A lone arginine sits on a strand of our target, a YCII-related domain-containing protein from Mycoplasmatota, in a site it shares with aromatic, aliphatic and acidic side chains. The binder facing it is a nanobody.

Target: MKTFIYQLKLDPRLYDNHAWTDEGKKAVECHYIRLKEDFEKGIIIHVGRTEDPTYDGFGIVVFNALSIEEAKAYMLDDPAVKGGQMTAKVFPYKQAFHQ

Starting nanobody: QVQLVESGGGLVQAGGSLRLSCAVSGRTSNILALGWFRQAPGKEREFVAGIDLLTGSTYVADSAKGRFTISRDNAKNSVYLQMDSLKPEDTALYYCAASHIGGWFLIVLAVFYDYWGQGTQVTVSS

The two are predicted to dock like this:
């Protein structure tokens, strides 16, 4: 098992209430549920997000996978990424200090 | 199944203060965010302030930063909006709202709020 991080950003257009669809809203709800469940299963080490609610804000998911290929597939399967509400990038990651 | 009742609105002179209250009742166990929105005549409803109930983080719209404060009384199941240094531009109908999803960017988006109060009028005279 190796550690990876993916960073999430909301599509800039979705900072407008009028741009949301029922499908997009559902995708973001499913995204939250998946993160919570996978954290409880031990797949995800940490999920966090900046407290800035503007387009400068971002979220992170720190998780374990067997390879970068599997880590990328995991990121792309995120409902909000798959649905296009959020963009994401995945990187190999090392926890230098943690509690 | 969630009821929200606002109070504390009224007429105030510019520079004055008001404190809005929102009593939250019903099935509240699934509520993850509470927010205040406002709507002036002829304008769209806009976010004023919100609180993420999972983290306790608060958010205030740029137009109200430094002047408005959101807080929660856990014992009374109430949320408050303290409005200081009021301006005529703050004149609006103020709504309390509740969401099943937590904060971050979603806290500013009215479309993610499932329950709404009837509103309380705030009028700021010059």
């Amino acid at each position: 098992m190796k550690t990876f991080i993916y960073q999430l950003k909301l599509d800039p257009r979705l900072y407008d209430n009028h741009a949301w669809t029922d499908e997009g809203k559902k995708a973001v709800e499913c995204h939250y549920i998946r993160l919570k469940e996978d954290f409880e299963k031990g797949i995800i080490i940490h999920v966090g997000r900046t407290e800035d609610p503007t387009y400068d804000g971002f979220g992170i998911v720190v998780f374990n996978a067997l390879s970068i290929e599997e880590a990328k597939a995991y990121m792309l399967d995120d409902p909000a990424v798959k649905g296009g509400q959020m963009t994401a990038k995945v990187f190999p990651y090392k926890q230098a200090f943690h509690q | 199944q969630v009821q929200l009742v606002e109070s504390g609105g009224g007429l105030v002179q510019a520079g004055g203060s008001l404190r809005l209250s929102c009593a939250v009742s019903g099935r509240t166990s699934n509520i993850l965010a509470l927010g205040w929105f406002r709507q002036a005549p002829g304008k769209e409803r806009e976010f004023v302030a919100g609180i993420d109930l999972l983290t306790g983080s608060t958010y205030v719209a740029d137009s109200a930063k430094g002047r408005f404060t959101i807080s929660r009384d856990n014992a009374k199941n109430s949320v408050y909006l303290q409005m200081d240094s009021l301006k005529p531009e703050d004149t609006a109908l103020y709504y309390c709202a509740a969401s099943h999803i937590g904060g971050w960017f979603l806290i500013v988006l009215a479309v993610f709020y499932d329950y709404w109060g009837q509103g309380t009028q705030v009028t700021v005279s010059s």

Every structure and binding verdict here comes from prediction, not measurement. Numbering is sequential along each chain, with no antibody scheme. Swapped residues always belong to the binder, and the residues they touch to the target. Each trial starts from the best design so far, the reference.

## Trial 1: Position 106

Serine goes in place of Leu106, a CDR3 residue resting against Val28. Predicted affinity is far higher, and this becomes the reference.

The serine makes no lasting contact, but binder Phe105 now reaches Val28 and binder Leu109 reaches Asn17. The leucine may have been in Phe105's way.

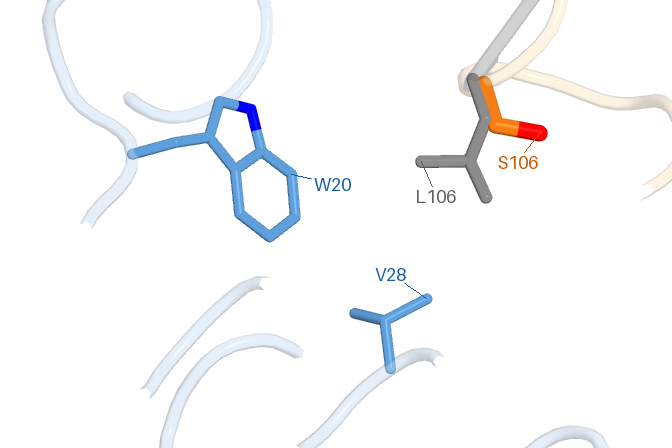
Serine in place of Leu106 near target Trp20 and Val28, with the old side chain gray, the new one orange and target residues blue. Each close-up shows one of several predicted models, with close polar atoms joined by dashes; the text goes by what most predictions agree on, which may be fewer bonds.

## Trial 2: Positions 32, 101, 112 and 114

Isoleucine goes in place of Leu32, valine in place of both Ile101 and Phe112, and glycine in place of Asp114. Leu32 has no stable partner, Ile101 touches Glu29, Phe112 lies against Trp20, Lys25 and Val28, and Asp114 pairs with Lys25.

Here's the deal: predicted binding is far worse. No reliable binding arrangement emerges. Losing the ring and salt bridge could matter, though neither is tested alone.

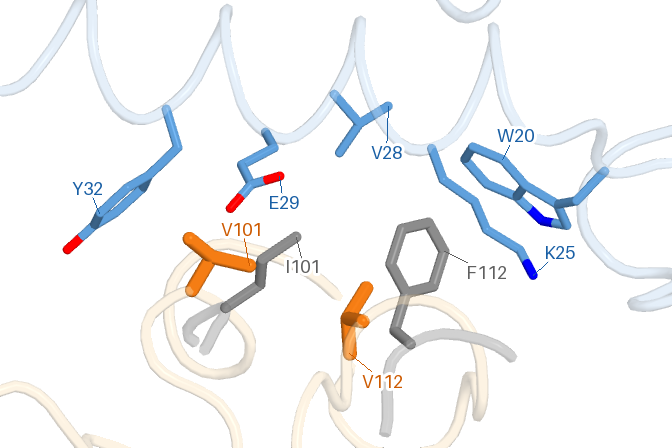
Valines in place of Ile101 and Phe112, near target Trp20, Lys25 and Glu29.

## Trial 3: Position 104

Glutamine goes in place of Trp104, whose rings extend from CDR3 to Leu8, Lys9, Arg49, Gly57, Phe58, Gly59 and Met86. The swap appears very detrimental to predicted binding.

Glutamine holds only Arg49, and the nanobody shifts. This largely nonpolar pocket probably needs a broad, flat side chain to fill it.

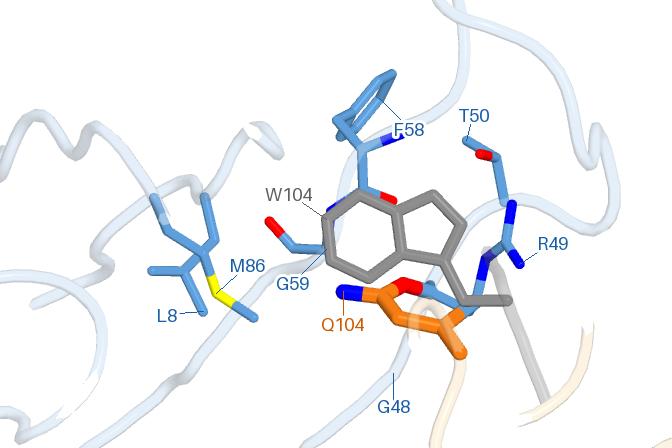
Glutamine in place of Trp104, among target Leu8, Arg49, Phe58 and Met86.

## Trial 4: Positions 32 and 109 to 111

This variant has serine in place of the unpartnered Leu32, lysine for Leu109, glutamate for Ala110 and arginine for Val111. Leu109 touches Tyr15, Asn17 and Trp20. Backbone hydrogen bonds link Ala110 to Asn17, and Val111 to Asn17 and Lys25; Val111 also touches Trp20.

The modelled grip is far looser, with no dependable pose. Three new charges plausibly suit this aromatic patch poorly.

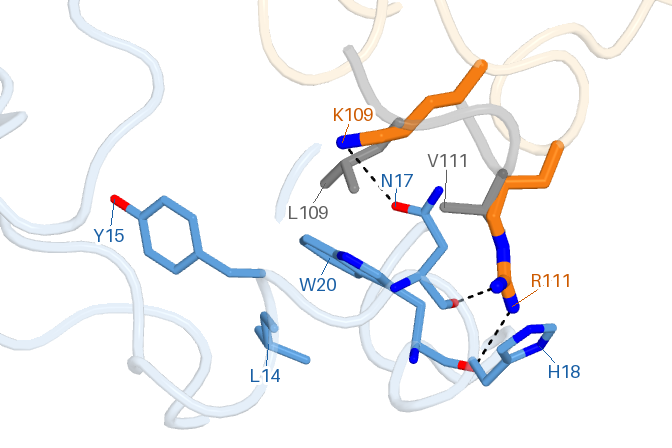
Arginine in place of Val111 and lysine in place of Leu109, near target Tyr15, Asn17 and Trp20.

## Trial 5: Position 111

Glutamate goes in place of Val111, changing only the side chain that leans on Trp20. Predicted affinity is far below the reference's.

The nanobody finds no convincing placement, perhaps because a carboxylate is costly to strip of water beside a tryptophan ring.

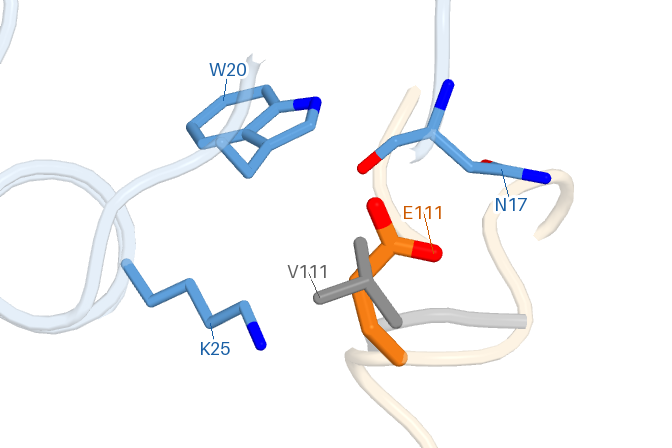
Glutamate in place of Val111, near target Asn17, Trp20 and Lys25.

## Trial 6: Positions 32, 104, 109 and 111

Alanine goes in place of Leu32 in CDR1, tyrosine in place of the pocket-filling Trp104, and lysine in place of Leu109 and Val111, both neighbors of target Trp20.

The upshot is much worse predicted binding, with no trustworthy pose. Disturbing two hydrophobic contact areas together is a likely cause.

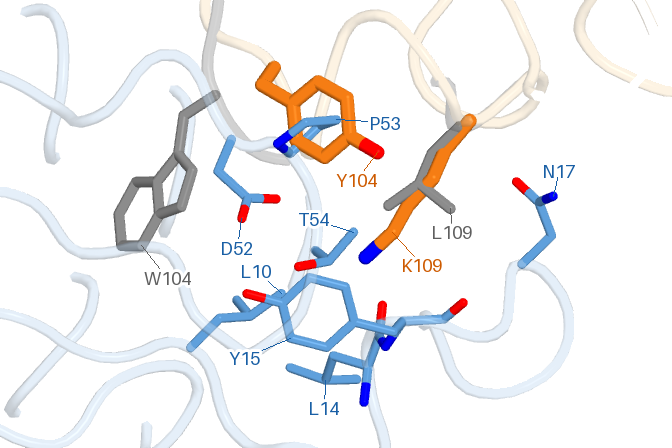
Tyrosine in place of Trp104 and lysine in place of Leu109, overlaid on the reference pose near target Leu10, Tyr15 and Pro53.

## Trial 7: Positions 101, 103, 109 and 111

Leucine goes in place of Ile101, beside Glu29, and aspartate in place of Gly103, which grazes Arg49. Lysines again replace Leu109 and Val111 at Trp20. The set appears strongly detrimental to computed binding.

Asp103 forms a salt bridge with Arg49, but Lys109 leaves Trp20, and the backbone hydrogen bonds at binder positions 110 and 111 vanish. Those losses may outweigh the new pairing.

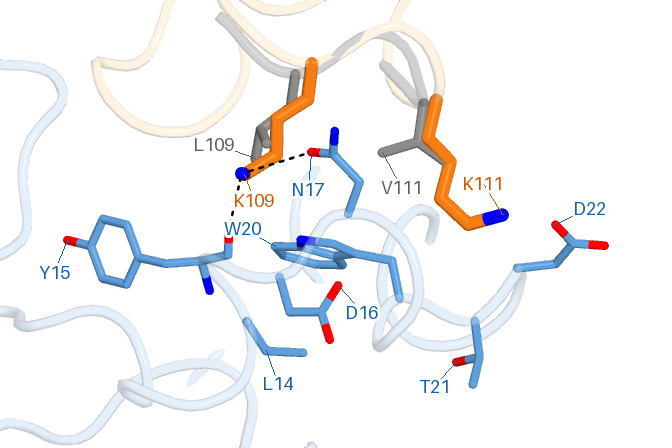
Lysines in place of Leu109 and Val111, near target Tyr15, Asn17 and Trp20.

## Trial 8: Position 57

In CDR2, asparagine goes in place of Ser57, which hydrogen-bonds to Glu51. This binder is expected to hold the target more loosely.

Asparagine finds no steady partner, binder Asp52 loses its salt bridge to Arg49, and binder Tyr59 leaves Glu51 and Pro53. The longer side chain seems to unseat its loop.

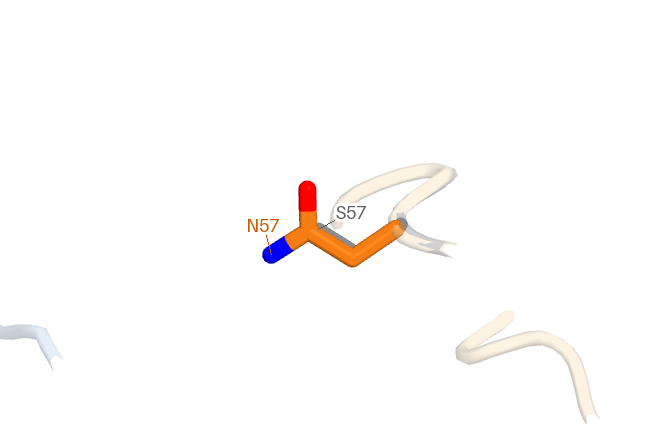
Asparagine in place of Ser57, with the old binder laid onto the new pose and no target residue close enough to draw.

## Trial 9: Position 105

Isoleucine goes in place of Phe105, which nestles among Leu10, Tyr15, Trp20, Val28 and Met86. Computed affinity is far lower.

Isoleucine misses Tyr15 and Val28, and neighboring binder Trp104 loses some packing. Being hydrophobic is apparently not enough without the ring's reach.

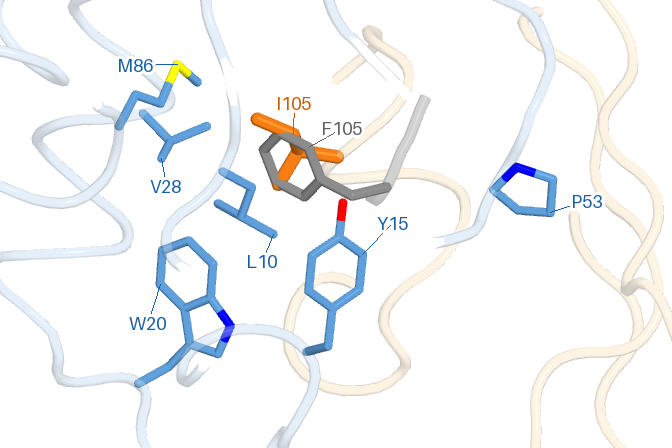
Isoleucine in place of Phe105, among target Leu10, Tyr15, Trp20, Val28 and Met86.

## Trial 10: Positions 54, 106, 110 and 111

Serine goes in place of Leu54 and leucine in place of Ser106, neither a steady contact. Glutamate replaces Ala110 and isoleucine replaces Val111, both bonded to Asn17. Here's how it goes: modelled binding is far worse.

The backbone bonds survive, but Leu106 reclaims Val28 and binder Phe105 loses it. That fits the crowding suggested earlier, although the other swaps may contribute.

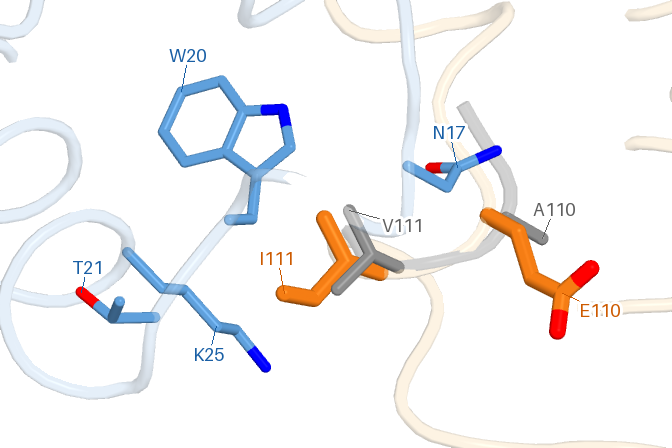
Isoleucine in place of Val111 and glutamate in place of Ala110, near target Asn17, Trp20 and Lys25.

## Trial 11: Position 110

Tyrosine goes in place of Ala110, whose only contact is a backbone hydrogen bond with Asn17. The swap appears beneficial to predicted binding and joins the reference.

Tyrosine keeps that bond and also lies against Asn17, as binder Val111 now does. The extra packing around an existing hydrogen bond probably explains the gain.

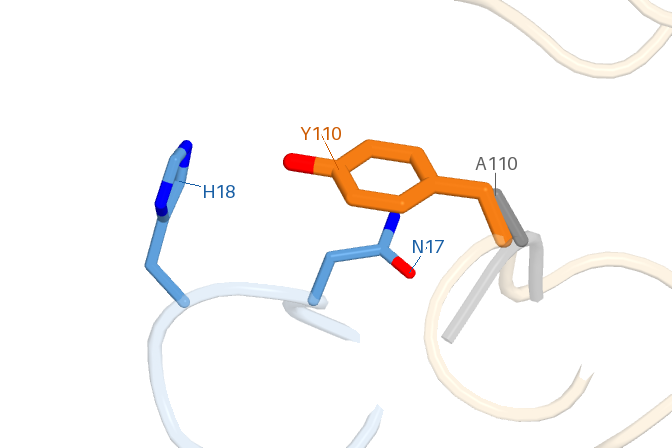
Tyrosine in place of Ala110, beside target Asn17 and His18.

## Trial 12: Positions 52, 102, 109 and 112

Serine goes in place of Asp52, glutamine in place of Gly102 and Phe112, and glycine in place of Leu109. Asp52 pairs with Arg49, Gly102 brushes it, and the other two touch Trp20.

As for the predicted hold, it is far looser, and no credible pose remains. Removing a salt bridge and two hydrophobic side chains may be too much at once.

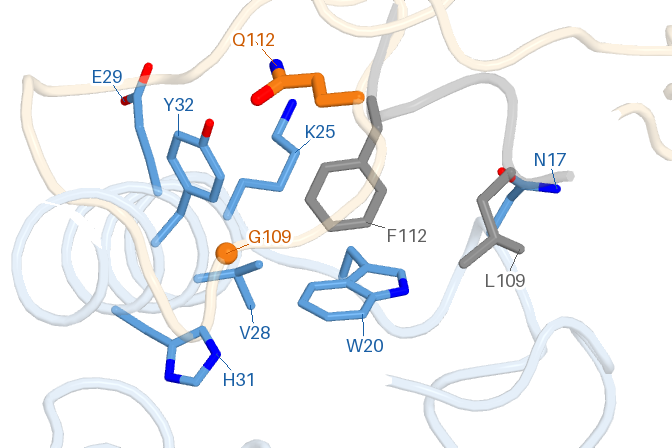
Glycine in place of Leu109 and glutamine in place of Phe112, overlaid on the reference pose near target Asn17, Trp20 and Lys25.

## Trial 13: Position 101

Leucine goes in place of Ile101, which rests on Glu29. Predicted affinity is similar, so the reference stays.

Leucine keeps Glu29 and adds Tyr32. Either isomer seems to serve here.

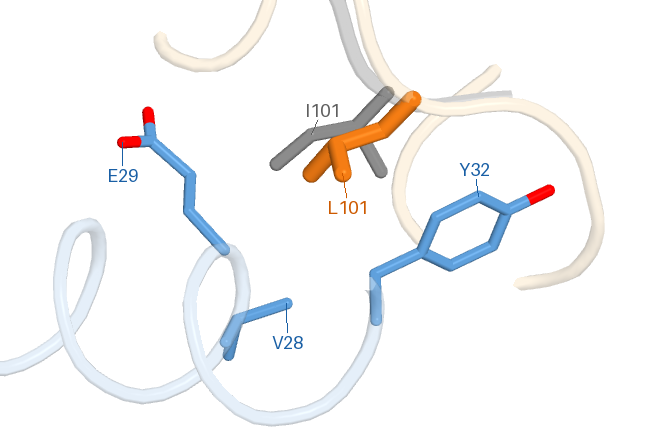
Leucine in place of Ile101, near target Val28, Glu29 and Tyr32.

## Trial 14: Position 59

Arginine goes in place of Tyr59, a CDR2 residue lying across Glu51 and Pro53. So here's the deal: it is predicted to bind worse.

Arginine keeps Pro53 but forms no salt bridge with Glu51, and binder Leu109 slips off Tyr15 and Trp20. A charge left unpaired may be the cost.

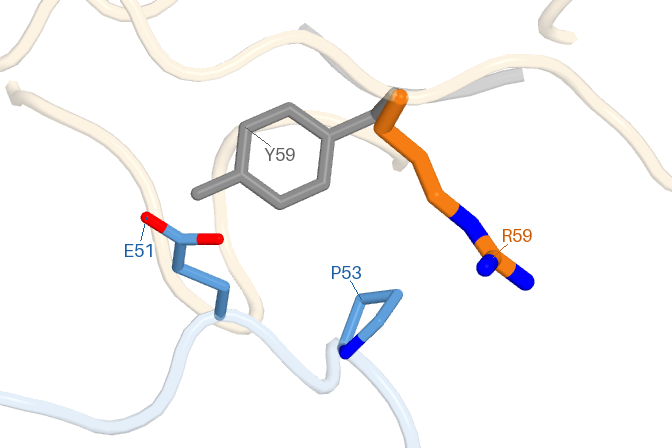
Arginine in place of Tyr59, beside target Glu51 and Pro53.

## Trial 15: Positions 54, 57, 108 and 109

This variant has serine in place of Leu54, threonine for Ser57, proline for Val108 and phenylalanine for Leu109. In order, the old residues graze Tyr32, bond to Glu51, touch Pro53 and meet the Trp20 patch.

The combination appears highly detrimental to modelled binding. Proline could distort CDR3, but without a reliable pose, contacts offer no explanation.

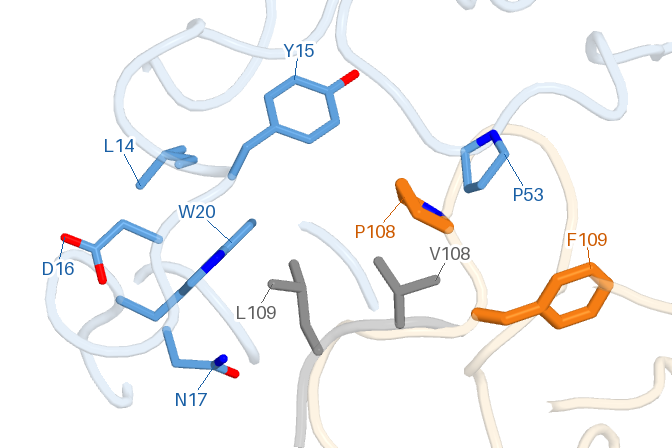
Phenylalanine in place of Leu109 and proline in place of Val108, overlaid on the reference pose near target Tyr15, Trp20 and Pro53.

## Trial 16: Positions 31, 54, 59 and 103

Here we have leucine in place of Ile31, serine for Leu54, isoleucine for Tyr59 and aspartate for Gly103. Ile31 has no regular partner, Leu54 skims Tyr32, Tyr59 covers Glu51 and Pro53, and Gly103 grazes Arg49. This binder is predicted to hold more tightly, and all four swaps enter the reference.

Ile59 keeps Pro53, Asp103 only brushes Arg49 and its surroundings, and Leu31 and Ser54 make no steady contact. Binder Thr55 gains a hydrogen bond to Glu51, Gly102 a backbone bond to Arg49, and Trp104 a contact with Leu10. These may drive the gain, but no single swap can take credit. Binder Leu109 again leaves Tyr15 and Trp20, so that loss alone hardly explains trial 14.

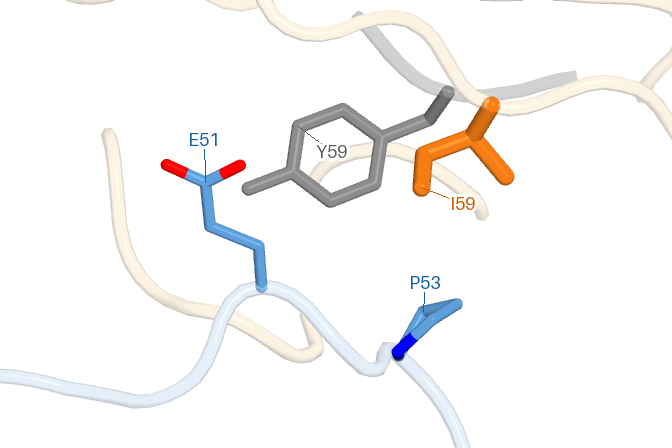
Isoleucine in place of Tyr59, beside target Glu51 and Pro53.

## Trial 17: Positions 102, 103, 105 and 108

Serine goes in place of Gly102 and glutamate in place of Asp103, both by Arg49. Glycine replaces Phe105 in its hydrophobic cluster, and tyrosine replaces Val108 at Pro53.

Predicted affinity is far lower, with no settled pose. Deleting the Phe105 ring is a likely contributor, given trial 9.

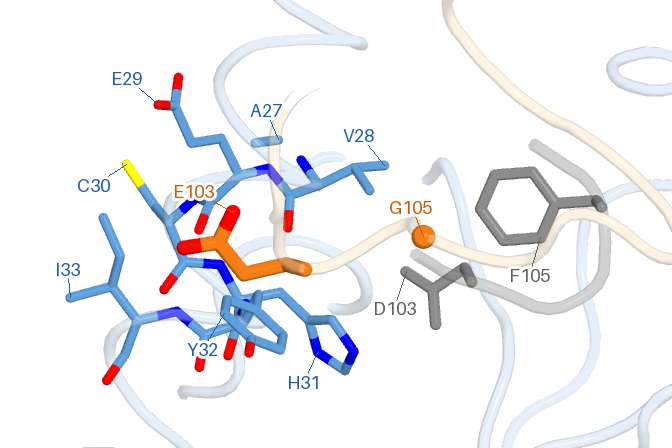
Glutamate in place of Asp103 and glycine in place of Phe105, overlaid on the reference pose near target Val28, His31 and Tyr32.

## What this target wants

The best design comes from trial 16 and is predicted to bind far better than the start, with a confidently modelled interface. It carries Leu31, Ser54, Ile59, Asp103, Ser106 and Tyr110.

Final nanobody: QVQLVESGGGLVQAGGSLRLSCAVSGRTSNLLALGWFRQAPGKEREFVAGIDLSTGSTIVADSAKGRFTISRDNAKNSVYLQMDSLKPEDTALYYCAASHIGDWFSIVLYVFYDYWGQGTQVTVSS

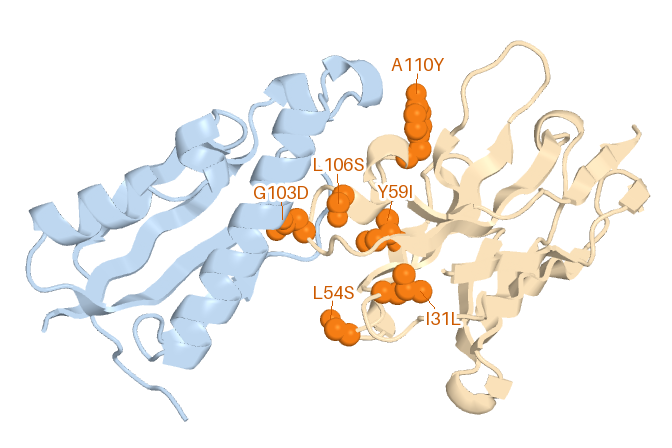
The final complex, with the target pale blue, the binder pale orange and side chains changed from the start as orange spheres.

The predictions favor two aromatic anchors in CDR3: Trp104 in the pocket by target Arg49 and Phe58, and Phe105 spanning target Tyr15, Trp20 and Val28. Beside them, a small serine is preferred to leucine at 106. Further along, they favor Tyr110 and Val111, with backbone bonds to target Asn17, and retain Phe112 against target Trp20.

Around the target's arginine, the favored contacts turn polar. Binder Asp52 and the Gly102 backbone hold Arg49, while the small hydroxyl residues Thr55 and Ser57 bond to target Glu51. Binder position 101 accepts isoleucine or leucine, and 59 fares best with an uncharged side chain against target Pro53.

The predictions argue against shrinking either anchor, or using asparagine at 57 or arginine at 59. They also disfavor charge at 111: glutamate is damaging alone, and every combination with positive charges at 109 and 111 fares far worse.